Scientist: The target is the ribonuclease P protein component from unclassified Bacteroidota.

Target sequence: MDTDTKTPSGNKLPKLQRLHGKKAVSMLFSSGTSFFQYPFKIVTSSPTEPTKVPLRFMVSISKRNFKNATDRNRIKRQVREAWRTQKQPLDEVLIKQQKNLDVAFIFTSKNILPSSEINNKIKRVIERLKQDHEVHHTTSG

Starting minibinder: NEMIEELKEILKAKSAEEMEDLLQEFMNRYYQEYKELFEEFFEKIGGFESPEEFIEAFLKFLEERQ

Folding the sequences together gives this model.
Amino acid sequence: MDTDTKTPSGNKLPKLQRLHGKKAVSMLFSSGTSFFQYPFKIVTSSPTEPTKVPLRFMVSISKRNFKNATDRNRIKRQVREAWRTQKQPLDEVLIKQQKNLDVAFIFTSKNILPSSEINNKIKRVIERLKQDHEVHHTTSG
Amino acid sequence: NEMIEELKEILKAKSAEEMEDLLQEFMNRYYQEYKELFEEFFEKIGGFESPEEFIEAFLKFLEERQ
């Protein structure tokens, strides 16, 4: 029996939750809104076409800043793992509000950062996105 | 002006951790109002190695546009 076994999904972000495709990505960057959470630029949009999941994610690492593909893949894994393990409360808000969201993380550091730092920054982003999408909560007075 | 003076004060922070926190507060105050300016800056520099480098590069960027 040859190895057709997939890596267990508990360690990876499922493919349905990854943002891909020219139309979806183009829509995100052409009409999305953005904010900054050092060291990330965050771009979000609500997709115009039906999606199978409430929340899709991508991370962008510049080849200009990281010429070594191994380094880029390491950073992508750090960010995807931090996202995968922390995004559930945002999923729940979106499902409750019957909304869909596409999110891109643009990594602007020229240094590989510790996973603990990445985890903390992703936590702050998720808290911000959760607050932005809750109908019953406002942060303005 | 206002952003330039605030960035100069942030550079006086006593630790890298304090500087990063002050930079994040700065970004929280100004990013949305000046979004096109920040996006032009990010396209120009591509990235940065530290909060200090970010601040120094952004100061230079702002001063060149005056």

All structures and binding effects here are computed predictions, not measurements. What does E20R+N28L do to the binder?

Colleague: Predicted binding is sharply reduced. In helix 2, the binder's Glu20 lay against target Tyr38 and formed a salt bridge with target Lys121, while Asn28 grazed target Phe36. Arginine may repel that lysine, but this design cannot be placed reliably, so the cause is uncertain.

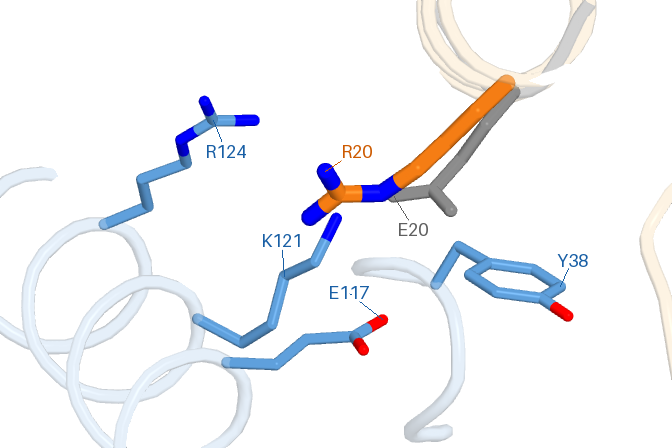
E20R overlaid on the earlier pose, with the old side chain gray, the new one orange, and target Tyr38, Glu117, Lys121 and Arg124 blue. In every panel, a dashed line is a polar contact in that particular model; the discussion ignores those that don't recur across predictions.

Scientist: What about F42V+G47L?

Colleague: It is predicted to destabilize the complex greatly, leaving no dependable pose. Phe42 in helix 3 rested on target Phe36, and loop residue Gly47 skimmed target Asn65, Thr108 and Lys110. Valine may leave a gap, and leucine may crowd the loop.

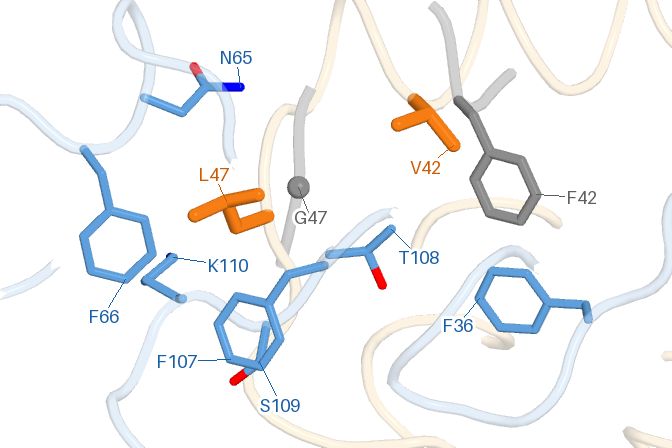
F42V+G47L with target Phe36, Asn65, Thr108 and Lys110.

Scientist: And E20L+F54L?

Colleague: Predicted binding is much reduced, and the binder sits differently. Leu20 cannot form the salt bridge and meets target Ile106. Position 54, in helix 4, leaves target Phe36 for target Val25, Leu28 and Phe29. The original residues may help set the orientation.

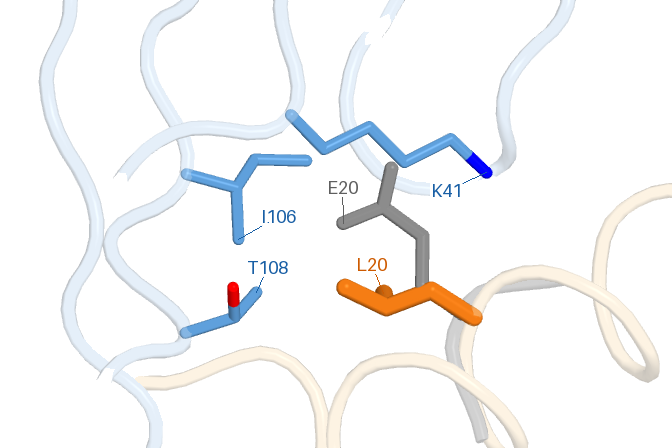
E20L with target Lys41, Ile106 and Thr108, the earlier binder overlaid on this design's pose.

Scientist: How does F48P+F54L fare?

Colleague: Strong destabilization is predicted. Leu54 still touches target Phe36. In the loop, Phe48 packed against target Phe36, Tyr38 and Thr108 and made backbone hydrogen bonds with target Thr108 and Lys110. Pro48 keeps only the Lys110 bond, plausibly because proline lacks both an aromatic ring and a backbone NH.

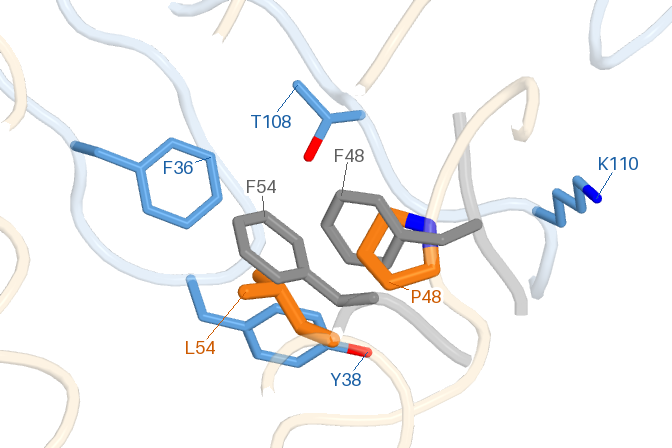
F48P+F54L with target Phe36, Tyr38, Thr108 and Lys110.

Scientist: What happens with M19V+E53D?

Colleague: Predicted binding is improved, and this becomes the current lead. Neither position, in helices 2 and 4, holds a steady target contact before or after. The binder's Glu49 gains a hydrogen bond to target Asn111, but the contacts don't show how either swap helps.

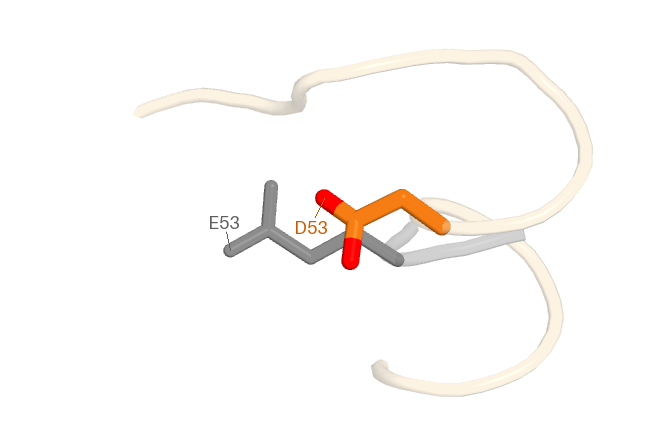
E53D, with no target residue close enough to draw.

Scientist: Building on that, Q24N+Q32N?

Colleague: That greatly reduces predicted binding. Both swaps shorten helix 2 side chains. Gln24 hydrogen-bonded to target Gln37 and the backbone of target Phe36 and Tyr38; of these bonds, Asn24 keeps only the last. Asn32 loses glutamine's bond to the target Ser34 backbone, and the binder's Tyr31 comes off target Phe35 and Phe36. Shortening both may shift the helix.

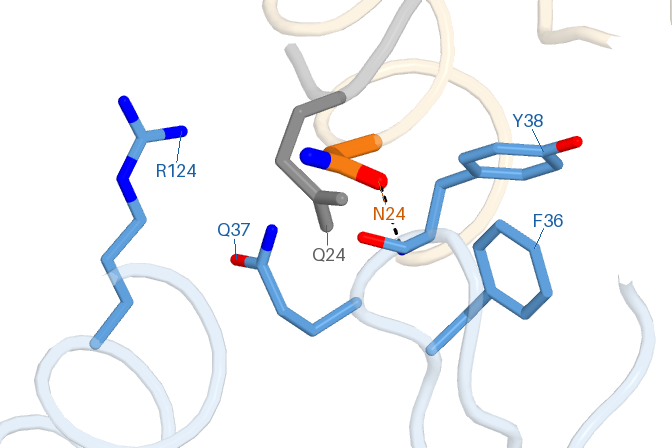
Q24N with target Phe36, Gln37, Tyr38 and Arg124.

Scientist: Y34H+E36P?

Colleague: Predicted binding is essentially unchanged, so the current lead stays. These positions, in a loop and early in helix 3, have no lasting target contact in either form, which may explain the tolerance.

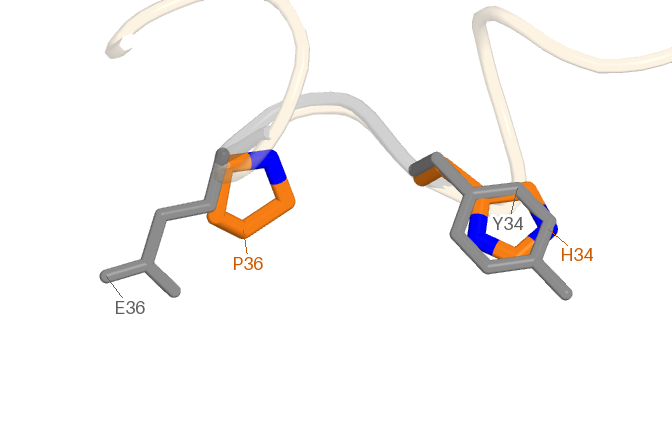
Y34H+E36P, with no target residue within drawing range.

Scientist: What does K35L+F48L do?

Colleague: It is predicted to destabilize the complex. Position 35 in helix 3 only brushes target Ser34 either way. Leu48 keeps both backbone bonds but leans on target Tyr38 instead of Thr108, and the binder's Tyr31 loses its hydrogen bond to target Ser34. Leucine may fit the loop's site less well than phenylalanine.

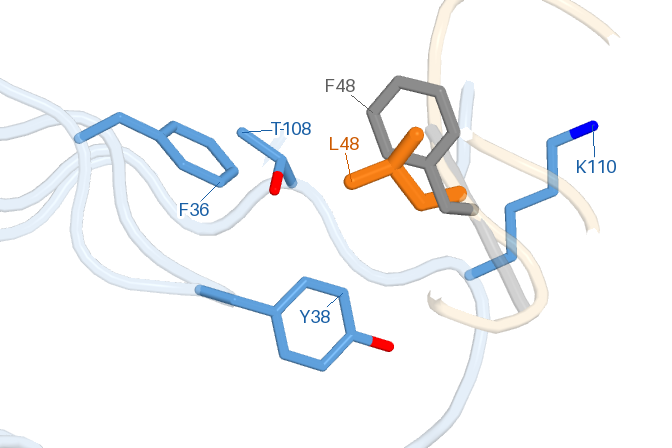
F48L with target Phe36, Tyr38, Thr108 and Lys110.

Scientist: And D21Y+P51F?

Colleague: Predicted binding is severely reduced, and no credible pose emerges. Asp21 in helix 2 was just within reach of target Arg124, and Pro51 in helix 4 sat against target Tyr38. Bulky rings may not fit where these compact residues were.

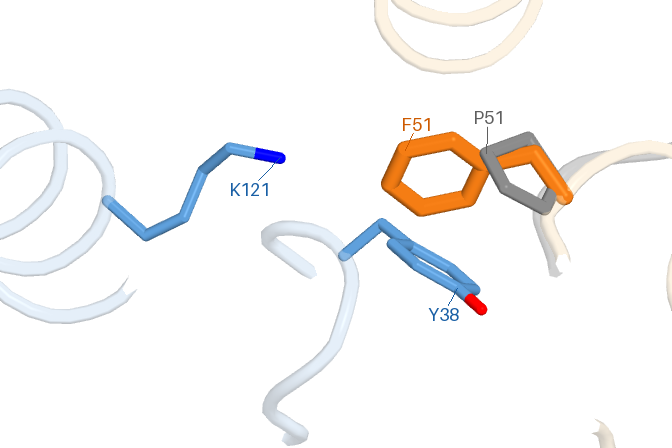
P51F overlaid on the earlier pose, with target Tyr38 and Lys121.

Scientist: How about L23M+F54Y?

Colleague: It leaves predicted binding about the same and isn't kept. In helix 2, Met23 packs against target Tyr38, which Leu23 only grazed, while Tyr54 gives up phenylalanine's contacts with target Phe36 and Tyr38. Gain and loss may cancel.

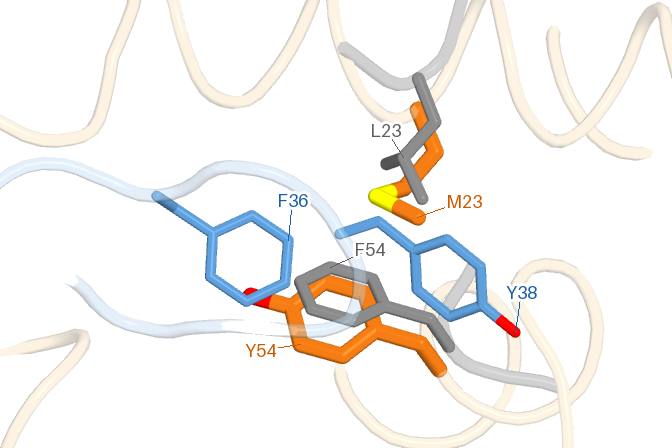
L23M+F54Y with target Phe36 and Tyr38.

Scientist: What comes of Q24N+A57K?

Colleague: The pair is predicted to stabilize the complex and joins the current lead. Asn24 again makes fewer hydrogen bonds than glutamine, retaining one to the target Tyr38 backbone while resting on target Gln37. In helix 4, Ala57 had no steady contact, and Lys57 approaches target Lys110, normally an unfavorable pairing of charges. Elsewhere, the binder's Asn28 and Lys35 gain hydrogen bonds to target Arg128 and the target Gly32 backbone, respectively, though its Tyr31 loses the bond to target Ser34. The benefit may be indirect, and since Q24N fared poorly alongside Q32N, the accompanying swap seems to matter.

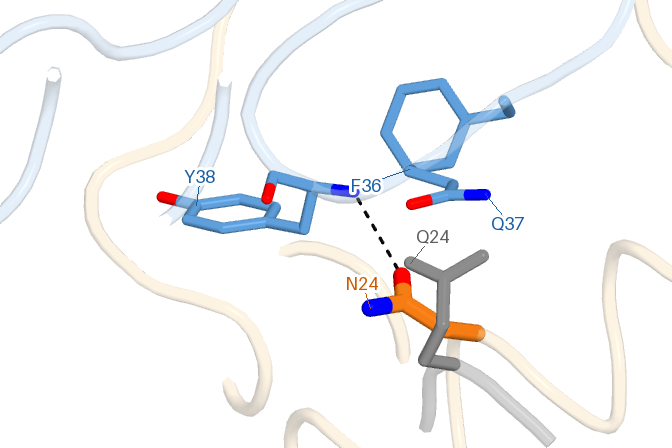
Q24N with target Phe36, Gln37 and Tyr38.

Scientist: From there, E17S+K44E?

Colleague: Predicted binding is roughly unchanged, and neither swap is carried forward. Position 17 in helix 2 stays off the interface. Position 44 in helix 3 bonds to target Arg64 through its backbone, which probably explains why reversing its charge is tolerated.

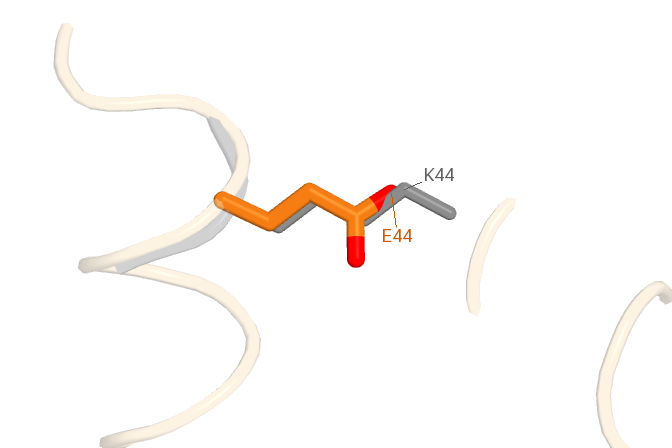
K44E, with no target residue near enough to show.

Scientist: E20P+E43D?

Colleague: A large destabilization is predicted. Asp43 in helix 3 preserves the backbone bond to target Arg64. Pro20, however, loses both the packing against target Tyr38 and the salt bridge to target Lys121, and may distort helix 2, making it the likelier cause.

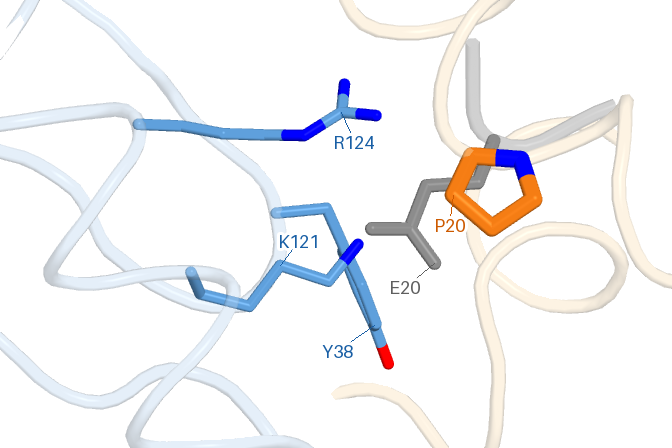
E20P with target Tyr38, Lys121 and Arg124.

Scientist: What about F42V+E49D?

Colleague: Predicted binding is reduced. Val42 loses phenylalanine's packing against target Phe36 and Lys41. In the loop, Asp49 keeps its backbone bond to target Asn111 but loses glutamate's side-chain bond there and its contact with target Lys110. Both replacements may be too short.

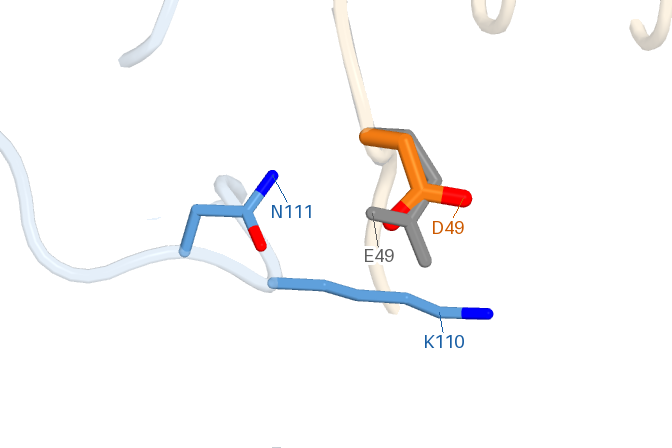
E49D with target Lys110 and Asn111.

Scientist: And E20M+P51A?

Colleague: This design is predicted to be far less stable as a complex, with no trustworthy placement. Both original residues touched target Tyr38. Methionine cannot form Glu20's salt bridge, and alanine lacks proline's ring, so either could contribute.

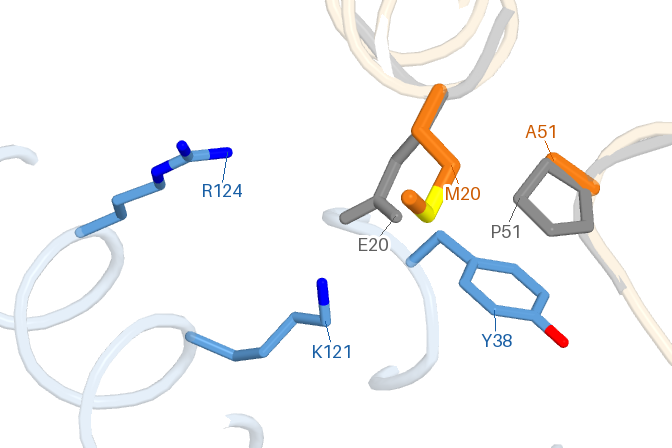
E20M+P51A overlaid on the earlier pose, with target Tyr38, Lys121 and Arg124.

Scientist: How does E39H+F48E do?

Colleague: Predicted binding drops steeply. In helix 3, His39 loses glutamate's salt bridge to target Lys41. Glu48 gains hydrogen bonds to target Thr108 and the target Ser109 backbone, but loses the backbone pairing with Thr108. The new polar contacts apparently don't compensate.

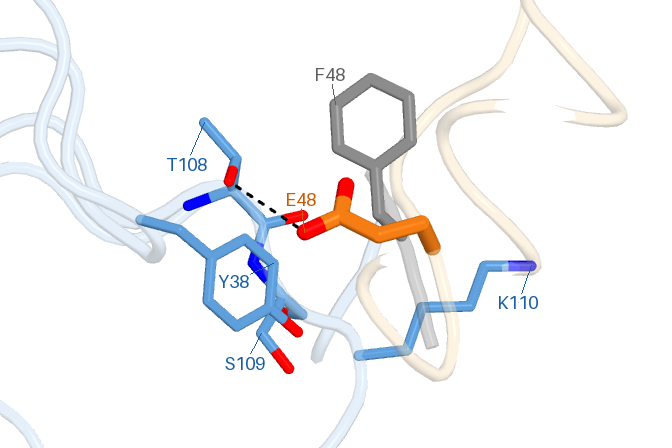
F48E with target Tyr38, Thr108, Ser109 and Lys110.

Scientist: Y31V+E39L?

Colleague: These swaps are predicted to destabilize the complex heavily. Tyr31 in helix 2 covered target Ser34, Phe35 and Phe36, and the smaller valine holds none of them. Uncharged Leu39 forfeits the bridge to target Lys41. Both losses probably matter.

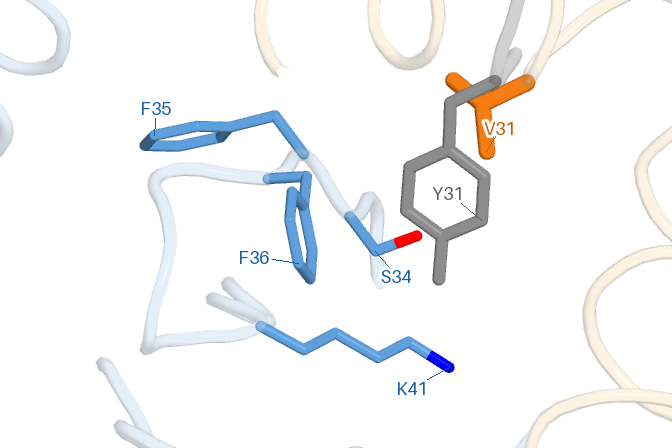
Y31V with target Ser34, Phe35, Phe36 and Lys41.

Scientist: What does K44H+E49I do?

Colleague: Predicted binding is greatly reduced. His44 retains the backbone bond to target Arg64. Ile49 still touches target Lys110 but loses both hydrogen bonds to target Asn111. As position 44 tolerated glutamate, the nonpolar residue at 49 is the stronger suspect.

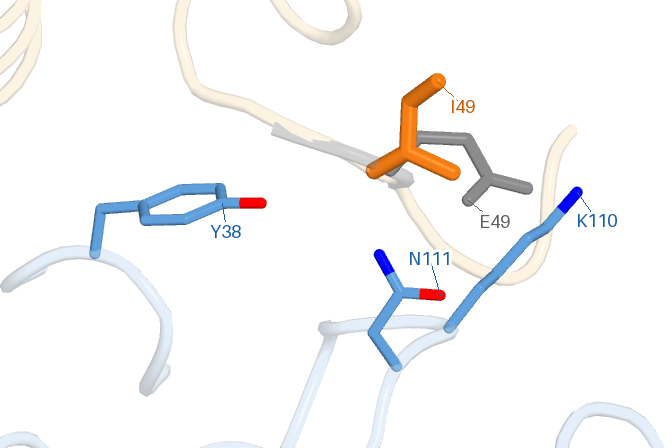
E49I with target Tyr38, Lys110 and Asn111.

Scientist: Which design is best overall?

Colleague: The one carrying M19V+Q24N+E53D+A57K, with predicted binding improved over the start.

Its sequence: NEMIEELKEILKAKSAEEVEDLLNEFMNRYYQEYKELFEEFFEKIGGFESPEDFIEKFLKFLEERQ

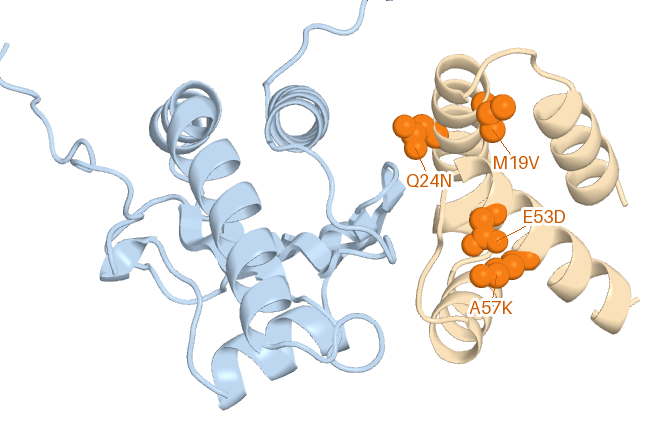
The final complex, with the target pale blue, the binder pale orange and side chains that differ from the start as orange spheres.

Scientist: So what does this target want from a binder?

Colleague: The predictions favor nonpolar packing around target Phe36 and Tyr38, supplied by the binder's aromatic Tyr31, Phe42 and Phe54, along with Leu23, Met27 and a compact Pro51. Around that patch, they favor the binder's Glu20 and Glu39 facing target Lys121 and Lys41, and an amide at 24 reaching the target Tyr38 backbone. In the binder's loop, they favor Gly47, Phe48 with its backbone paired to target Thr108 and Lys110, and Glu49, long and polar enough to bond to target Asn111.

Because the swaps came in pairs, these individual roles are inferences. Still, the predictions argue against removing either salt bridge, shrinking the aromatic side chains, adding bulk at 47 or 51, or putting proline at 20 or 48. Binder positions 17, 34, 36 and 44, whose side chains make no steady target contact, appear freer to vary.